# Antibody substitutions at the interface with a DUF1450 protein

The target is a DUF1450 domain-containing protein from Effusibacillus, or possibly one domain of it.

Target sequence: MVIEICETNETRMWIPDIRAMLPDAEIVVYSCLDHCNACYLTFFTYVDGELLEAYTPQHLLQKLKHIADSTPP

Starting antibody Fv, numbered sequentially along each chain: VH: QVQLVESGPEMRKPGESLKISCKTSGYTSTKYIIAWVRQLPGKGLQWMGIILSSDGEPRYHPSVQGHVTMSTDSSLTTAYLQWSSLKASDTGIYYCARLPTERGSEAGFQSWGQGTLVTVSS VL: DIQLTQSPDSLAVSLGERATINCKSSQSLFSPLAKKNLLAWYQHKSGQPPKLLFFWATKRVSGVSDRFSGSGSGTDFTLTIDNLQAEDVALYYCQHYGIGTLNFGQGTKLEIK

Folding the sequences together gives this model.
Amino acid sequence: MVIEICETNETRMWIPDIRAMLPDAEIVVYSCLDHCNACYLTFFTYVDGELLEAYTPQHLLQKLKHIADSTPP
Amino acid sequence: QVQLVESGPEMRKPGESLKISCKTSGYTSTKYIIAWVRQLPGKGLQWMGIILSSDGEPRYHPSVQGHVTMSTDSSLTTAYLQWSSLKASDTGIYYCARLPTERGSEAGFQSWGQGTLVTVSS
Amino acid sequence: DIQLTQSPDSLAVSLGERATINCKSSQSLFSPLAKKNLLAWYQHKSGQPPKLLFFWATKRVSGVSDRFSGSGSGTDFTLTIDNLQAEDVALYYCQHYGIGTLNFGQGTKLEIK
């Protein structure tokens, strides 16, 4: 599982929580170079290239956990 | 170019239900936010809520929480605004606006529907 | 909740002159992570949808006349219209956009004197 986080998005503040919840996930921080509407309007990540977004960090973490729990070993 | 086409004008009585739509046409991303913004008679613009295309998750302005329902049908590229029981005070013009959220998207709500006039009177 | 207060509520300005519209927020709109002020300006003419003029307080949308400028930071913002034209008669709104919120100011009516 690869989790990509934009450096300007507030989700960046929650990386420690994501690492604790998903210790085997690869976390990559990238720059959107100011071409990102999601950066100001949601908490978001790309999970294996797919956009995942929520209005709160708690809901984003819940969605991440659901994806991880739904992936068979 | 992206176009938002809203459903046509509606006339209703208080207590009736209504569902209006906002359909995206033209080439577009599959990841976006839809905002609903209204103008009541003699009032300014008021946002009613936003909805994510990714999972249909809505967030309502407190003044309309519990009174309206927002939904999407991403297979049809359509957003909906719905009342189960209209009030006369719902009379106004209802706009949808679209914001793409994928990487590289142009900033801001630059795409708007033409507006849906909703008239609620006895 | 962030409140936006515009001033004046209405103004009349002669053709070719400068119109100035102010917007004050109850809280700073500056995002330290984005290094941007999360404020937009809209023009709303009767019978038309709202038209986005600026985002990030100062960034003009493509196709908007260079007679329009946005300025300000933090809690105080200004929309300026130089060389006023008849087509500029409209309602003007500031708007804060942030995570889960899209609040508008009350609007400012601009007329030709």

All structures and binding effects described here are computed, and none has been measured.

## CDR-H2 and CDR-H3

Step 1 puts alanine in place of heavy-chain Leu52 in CDR-H2 and isoleucine in place of heavy-chain Pro100 in CDR-H3. Computed binding drops sharply. In the starting design, Leu52 rests against the target's Glu53 and Tyr55, and Pro100 makes a backbone hydrogen bond to the target's Asn37. The variant cannot be placed reliably on the target, so its contacts are unknown. Lost packing or an altered loop shape could be responsible, and neither substitution is kept.

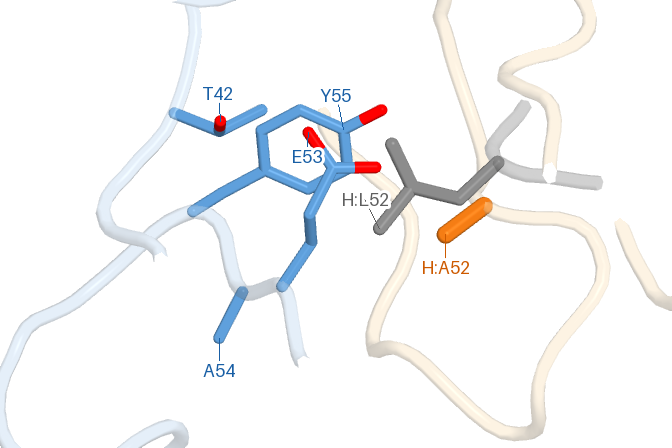
Alanine in place of heavy-chain Leu52 near the target's Thr42, Glu53, Ala54 and Tyr55, with the old side chain gray, the new one orange and target residues blue. The close-ups each come from a single predicted structure, whose polar contacts are dashed; some don't hold up in repeat predictions, and the text doesn't count them.

Step 2 introduces alanine in place of heavy-chain Pro58 and arginine in place of heavy-chain Thr101. This design is predicted to bind more tightly and becomes the best design so far. Position 58 only grazes the target's Tyr55, before and after. Thr101 packs against the target's Ala38, whereas the longer arginine also reaches Leu51 and Glu53, forms a salt bridge with Glu53, and hydrogen-bonds to Thr42 and the Ala38 backbone. Nearby, heavy-chain Glu57 gains packing against the target's Ala54 and His59, while some backbone hydrogen bonds are lost. The contacts suggest that arginine drives the gain, although the substitutions are not tested separately. Both are carried forward.

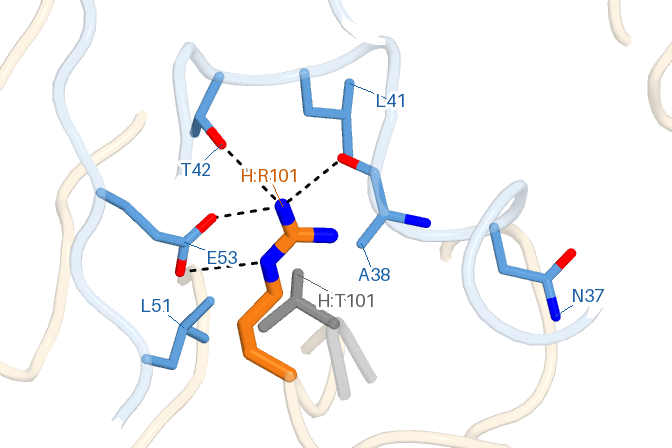
Arginine in place of heavy-chain Thr101, with the target's Asn37, Ala38, Leu41, Thr42, Leu51 and Glu53.

With lysine in place of heavy-chain Gln110, step 3 leaves computed binding essentially unchanged. Neither side chain at this CDR-H3 position keeps a stable contact with the target, so the added charge apparently has no partner. Glutamine stays.

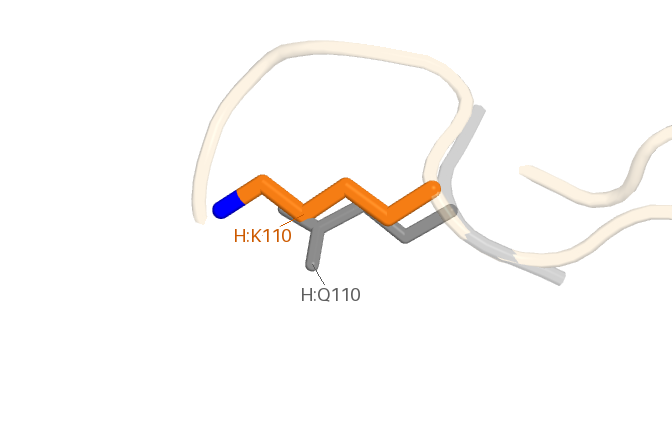
Lysine in place of heavy-chain Gln110, with no target residue near enough to draw.

Step 4 combines aspartate in place of heavy-chain Arg103 with asparagine in place of heavy-chain Gly104. Computed binding goes down, and the pair is dropped. Arg103 forms a salt bridge with the target's Glu4 and lies against Tyr46, both in strands, while Gly104 only brushes the target's Asp34. The new residues instead make backbone hydrogen bonds to the target's Asn37, and heavy-chain Arg101 loses its bonds to Ala38 and Thr42. A short acid is a poor match for Glu4, but replacing the flexible glycine may also disturb the loop.

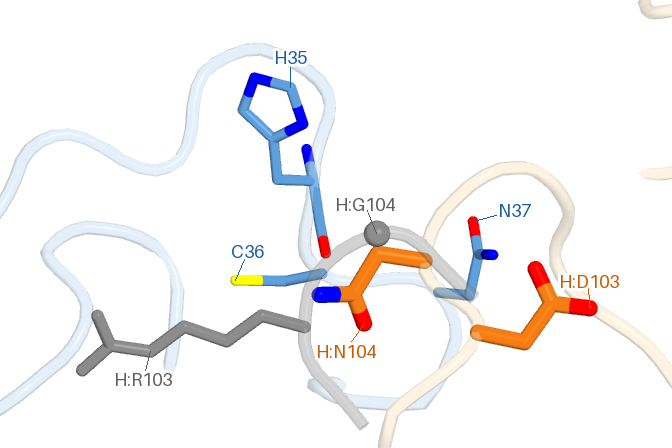
Aspartate and asparagine in place of heavy-chain Arg103 and Gly104, with the old binder overlaid on the new pose beside the target's His35, Cys36 and Asn37.

In step 5, tyrosine in place of heavy-chain Asp55 gives a design predicted to bind far more weakly. The CDR-H2 aspartate forms a salt bridge with Lys63 on a target helix. Tyrosine can lie against that lysine but cannot balance its charge, and neighboring heavy-chain Glu57 loses its packing on the target's Ala54. The ion pair appears to be worth much more than the packing that replaces it, and aspartate is retained.

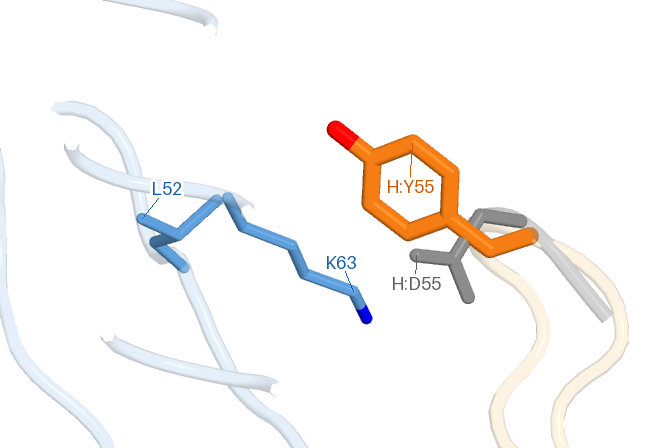
Tyrosine in place of heavy-chain Asp55, with the target's Leu52 and Lys63.

## The light-chain loops and adjoining heavy-chain contacts

Step 6 places asparagine at two sites, in place of heavy-chain Arg103 and of light-chain Leu33 in CDR-L1. Computed binding falls steeply, and both are discarded. Asn103 gives up the arginine's contacts with the target's Glu4 and Tyr46 and scarcely meets Asn37. Light-chain Asn33 trades packing on the target's Thr8 and Glu10 for a hydrogen bond to Arg12. Heavy-chain Arg101 again loses its bonds to the target's Ala38 and Thr42. Either substitution could contribute, since each removes established packing.

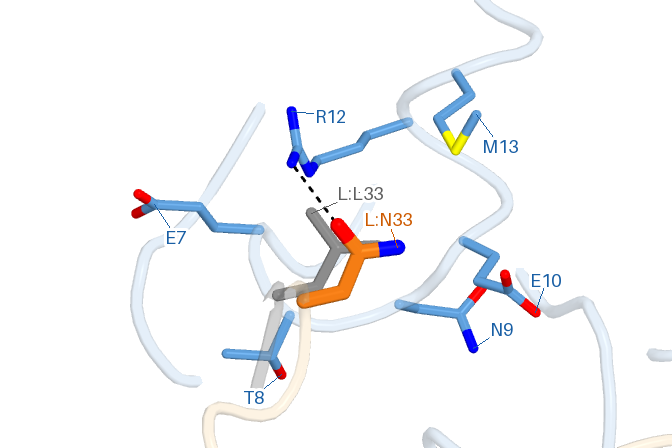
Asparagine in place of light-chain Leu33, with the target's Glu7, Thr8, Asn9, Glu10, Arg12 and Met13.

Step 7 tests tyrosine in place of light-chain Leu33, and the design is predicted to bind about as tightly as the best design so far. The ring keeps contact with the target's Glu10 and extends to Arg12 and Met13, but leaves Thr8, while light-chain Ile99 loses its own contact with Glu10. The site seems to accept a larger side chain, with gains and losses roughly cancelling. Leucine remains.

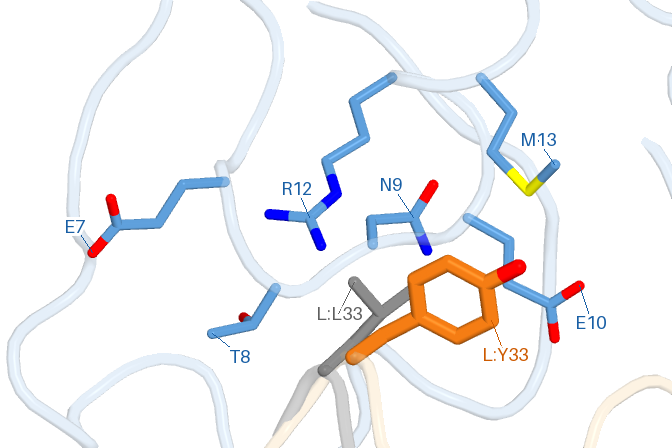
Tyrosine in place of light-chain Leu33, with the target's stretch from Glu7 to Glu10, plus Arg12 and Met13.

Proline in place of heavy-chain Ile33, in step 8, lowers computed binding greatly and is not kept. This CDR-H1 isoleucine packs against the target's Leu41, a hydrophobic match that proline fails to preserve as it only skims Glu53 and Tyr55. Heavy-chain Lys31 also comes away from the target's Leu51, and light-chain Ile99 from Tyr55. Such scattered losses suggest that proline's constrained backbone disturbs the surrounding fit as well.

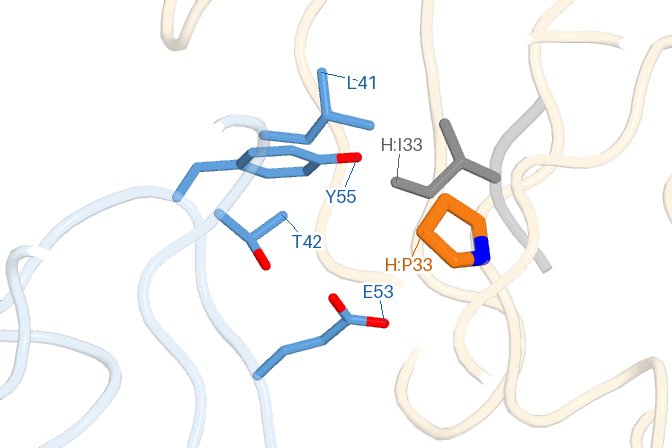
Proline in place of heavy-chain Ile33, with the target's Leu41, Thr42, Glu53 and Tyr55.

Step 9 puts leucine in place of light-chain Gly98 in CDR-L3, and the design is predicted to bind more weakly. Glycine has only marginal contact with the target's Tyr40 and Leu41, and leucine does no more than graze Tyr40. The adjacent light-chain Ile99, however, stops packing on the target's Tyr55. Glycine, which stays, may allow the backbone shape that seats this isoleucine.

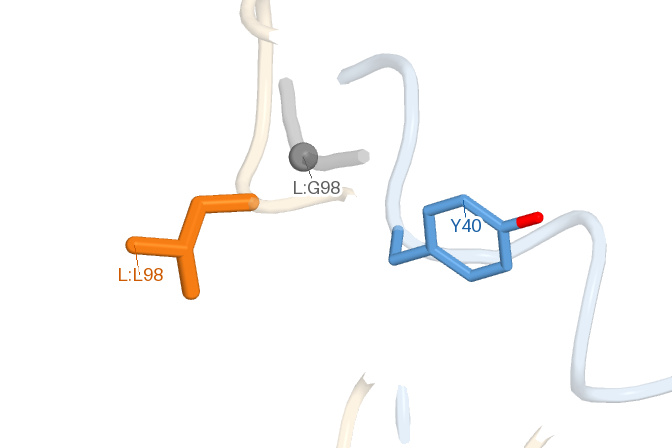
Leucine in place of light-chain Gly98, beside the target's Tyr40.

## Around the target's Tyr55, Tyr40 and Leu51

In step 10, isoleucine in place of heavy-chain Arg59 makes no appreciable difference to computed binding. Both residues pack against the target's Tyr55, which suggests that this CDR-H2 position contributes through its carbon atoms more than its charge. Elsewhere, light-chain Lys36 gains a salt bridge to the target's Asp34 and heavy-chain Arg101 loses its bond to the Ala38 backbone, with no net effect. Arginine is left in place.

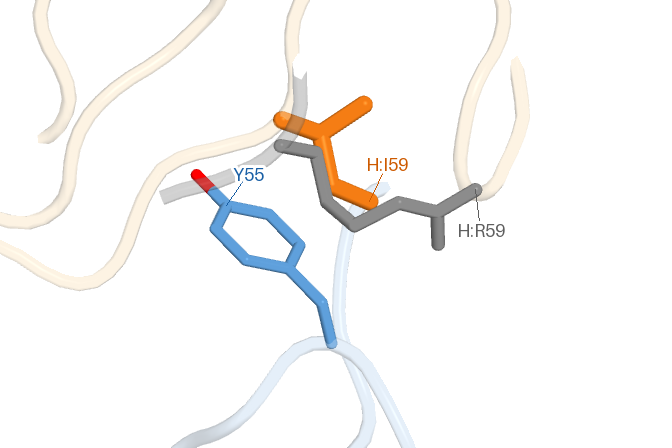
Isoleucine in place of heavy-chain Arg59, beside the target's Tyr55.

Step 11 uses threonine in place of heavy-chain Leu99 in CDR-H3, and computed binding again holds level. Leucine packs against the target's Leu41, while the smaller threonine only brushes Asn37 and Leu41. The salt bridge from light-chain Lys36 to the target's Asp34 appears here too and might offset the lost packing. The substitution is not adopted.

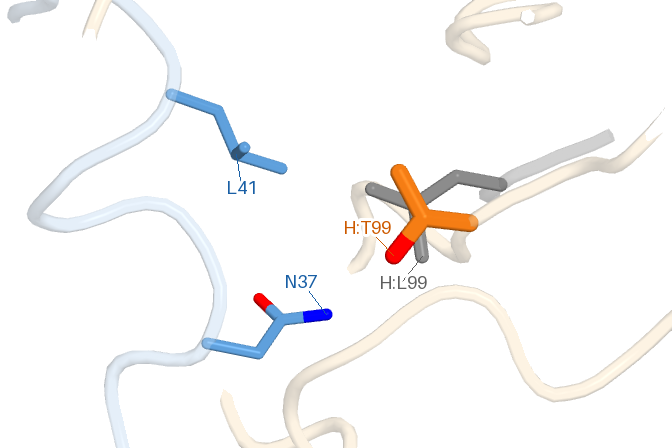
Threonine in place of heavy-chain Leu99, with the target's Asn37 and Leu41.

Step 12 pairs alanine in place of heavy-chain Lys31 with isoleucine in place of heavy-chain Arg103. The design is predicted to bind much more weakly and is set aside. Alanine gives up most of the lysine's packing on the target's Leu51. Isoleucine cannot form the salt bridge to the target's Glu4 and hardly reaches His35 or Tyr46. Every variant lacking Arg103 fares worse, which points to its importance, but each also carries a second substitution.

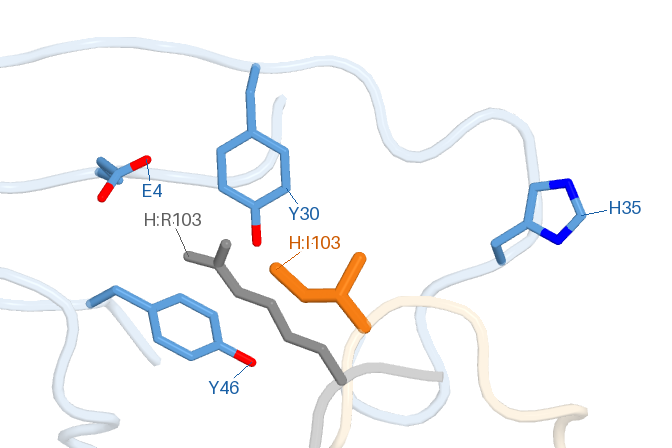
Isoleucine in place of heavy-chain Arg103, with the target's Glu4, Tyr30, His35 and Tyr46.

With arginine in place of heavy-chain Ala58 and tyrosine in place of light-chain Leu38, step 13 sends computed binding down. Arg58 remains at the fringe of the target's Tyr55, and the CDR-L1 tyrosine packs on the target's Tyr40 as leucine does. Light-chain Ala34 loses contact with Tyr40, and heavy-chain Arg101 loses its bond to the target's Ala38 backbone. These small shifts do not clearly explain the decline. Neither substitution is kept.

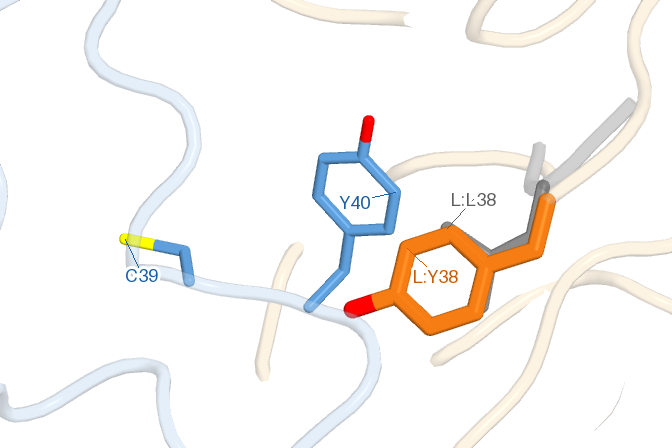
Tyrosine in place of light-chain Leu38, with the target's Cys39 and Tyr40.

Step 14 brings tyrosine in place of heavy-chain Lys31 and phenylalanine in place of light-chain Leu38, with little change in computed binding. Tyr31 preserves packing on the target's Leu51 and adds a hydrogen bond to Glu50. Phe38 packs on the target's Tyr40, and light-chain Ala34 again loses that contact, so this loss alone is unlikely to explain step 13. The two rings are tolerated together but are not carried forward.

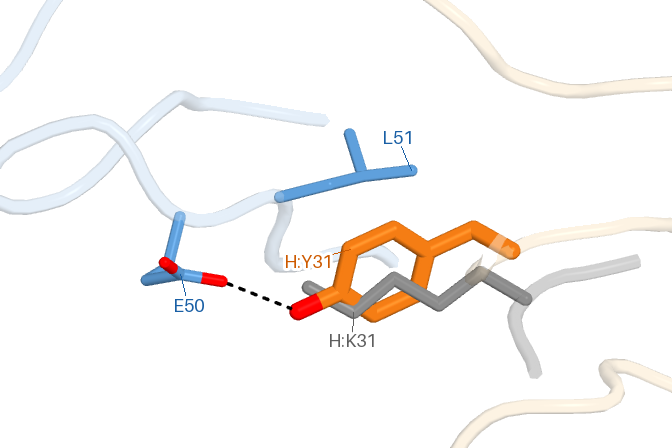
Tyrosine in place of heavy-chain Lys31, with the target's Glu50 and Leu51.

## Within CDR-H3

In step 15, glycine in place of heavy-chain Glu102 raises computed binding, and this becomes the best design so far. The glutamate has no persistent target contact, and glycine only just approaches the target's Tyr46 and Leu51. Next door, heavy-chain Arg103 regains the backbone hydrogen bond to Tyr46 that it lost in step 2. The benefit is probably indirect: glycine may let the loop settle, and it removes a negative charge between two arginines that engage target glutamates.

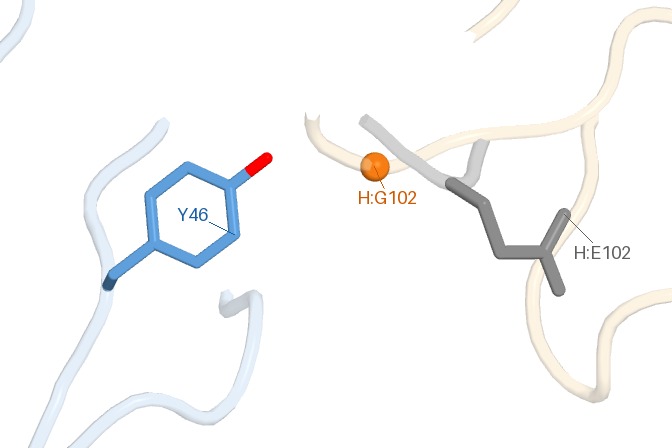
Glycine in place of heavy-chain Glu102, near the target's Tyr46.

Step 16 returns to threonine in place of heavy-chain Leu99, now alongside Gly102, and the design is predicted to bind more weakly. Here leucine is only lightly in contact with the target's Leu41. Threonine hydrogen-bonds to the target's Tyr40, and heavy-chain Gly104 gains a backbone bond to His35, so the contacts do not account for the decline. Set beside step 11, the result suggests that this substitution's effect depends on the rest of the loop. Leucine stays.

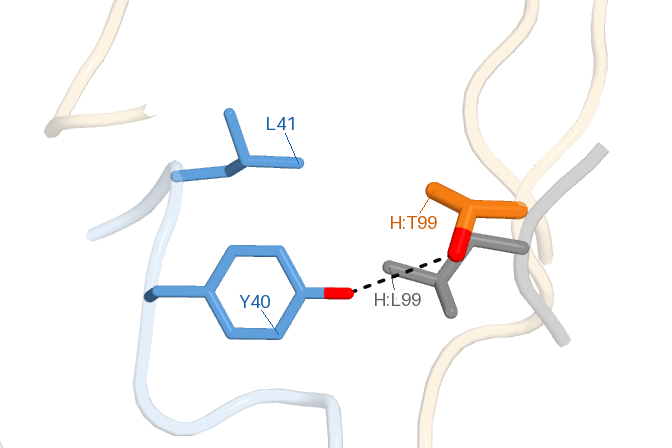
Threonine in place of heavy-chain Leu99, with the target's Tyr40 and Leu41.

Step 17 puts tryptophan in place of heavy-chain Leu99, and computed binding goes down sharply. The large ring packs on the target's Asn37 and Leu41 and hydrogen-bonds to the Asn37 backbone. However, heavy-chain Arg101 loses its bonds to the target's Ala38 and Thr42 and its packing on Glu53, while Arg101 and Arg103 pick up contacts with the target's His35 and Asp34, respectively. The bulk seems to push the loop into a less favorable arrangement, and the substitution is rejected.

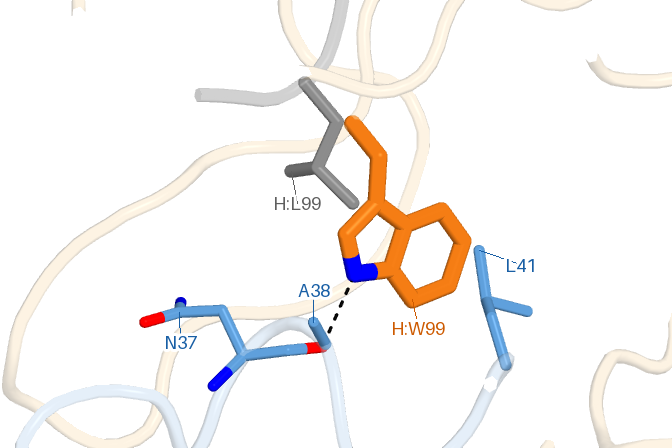
Tryptophan in place of heavy-chain Leu99, with the old binder overlaid on the new pose beside the target's Asn37, Ala38 and Leu41.

## The interface as a whole

The best design overall comes from step 15 and carries heavy-chain Ala58, Arg101 and Gly102. It is predicted to bind far more tightly than the starting antibody, with moderate confidence in the modelled interface.

Final sequence: VH: QVQLVESGPEMRKPGESLKISCKTSGYTSTKYIIAWVRQLPGKGLQWMGIILSSDGEARYHPSVQGHVTMSTDSSLTTAYLQWSSLKASDTGIYYCARLPRGRGSEAGFQSWGQGTLVTVSS VL: DIQLTQSPDSLAVSLGERATINCKSSQSLFSPLAKKNLLAWYQHKSGQPPKLLFFWATKRVSGVSDRFSGSGSGTDFTLTIDNLQAEDVALYYCQHYGIGTLNFGQGTKLEIK

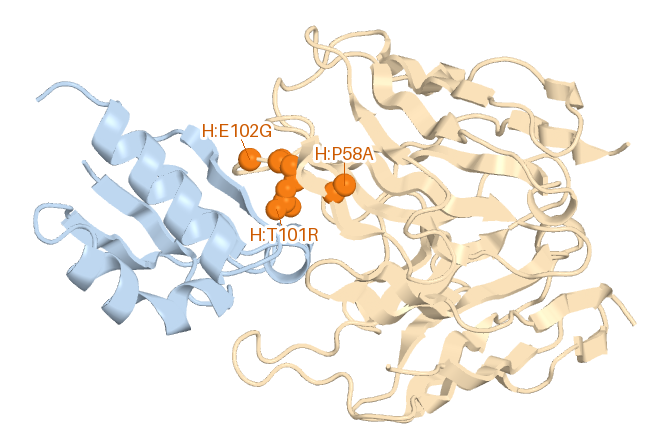
The final complex, with the target pale blue, the binder pale orange and side chains that differ from the start shown as orange spheres.

The predictions favor charges that meet a specific partner on this target. Long, basic side chains at heavy-chain positions 101 and 103 reach the target's Glu53 and Glu4, with glycine preferred over glutamate between them. Acidic heavy-chain Asp55 and Glu57 face the target's Lys63.

The favored design also covers the target's Tyr40, Leu41 and Tyr55 with nonpolar and aromatic groups. Heavy-chain Ile33 meets Leu41, heavy-chain Ile50 and Leu52 meet Tyr55, and light-chain Leu38, Trp56 and Tyr97 surround Tyr40. Light-chain Ile99 spans Leu41 and Tyr55 and bonds through its backbone to Tyr40. Several of these binder residues are never varied, so their roles are inferred from contacts alone.

The predictions leave some freedom at light-chain position 33 and heavy-chain positions 59 and 110. They favor keeping leucine at heavy-chain 99 and glycine at light-chain 98, and they weigh against proline at heavy-chain 33, giving up the salt bridges of heavy-chain Asp55 or Arg103, and adding bulk that displaces neighboring contacts.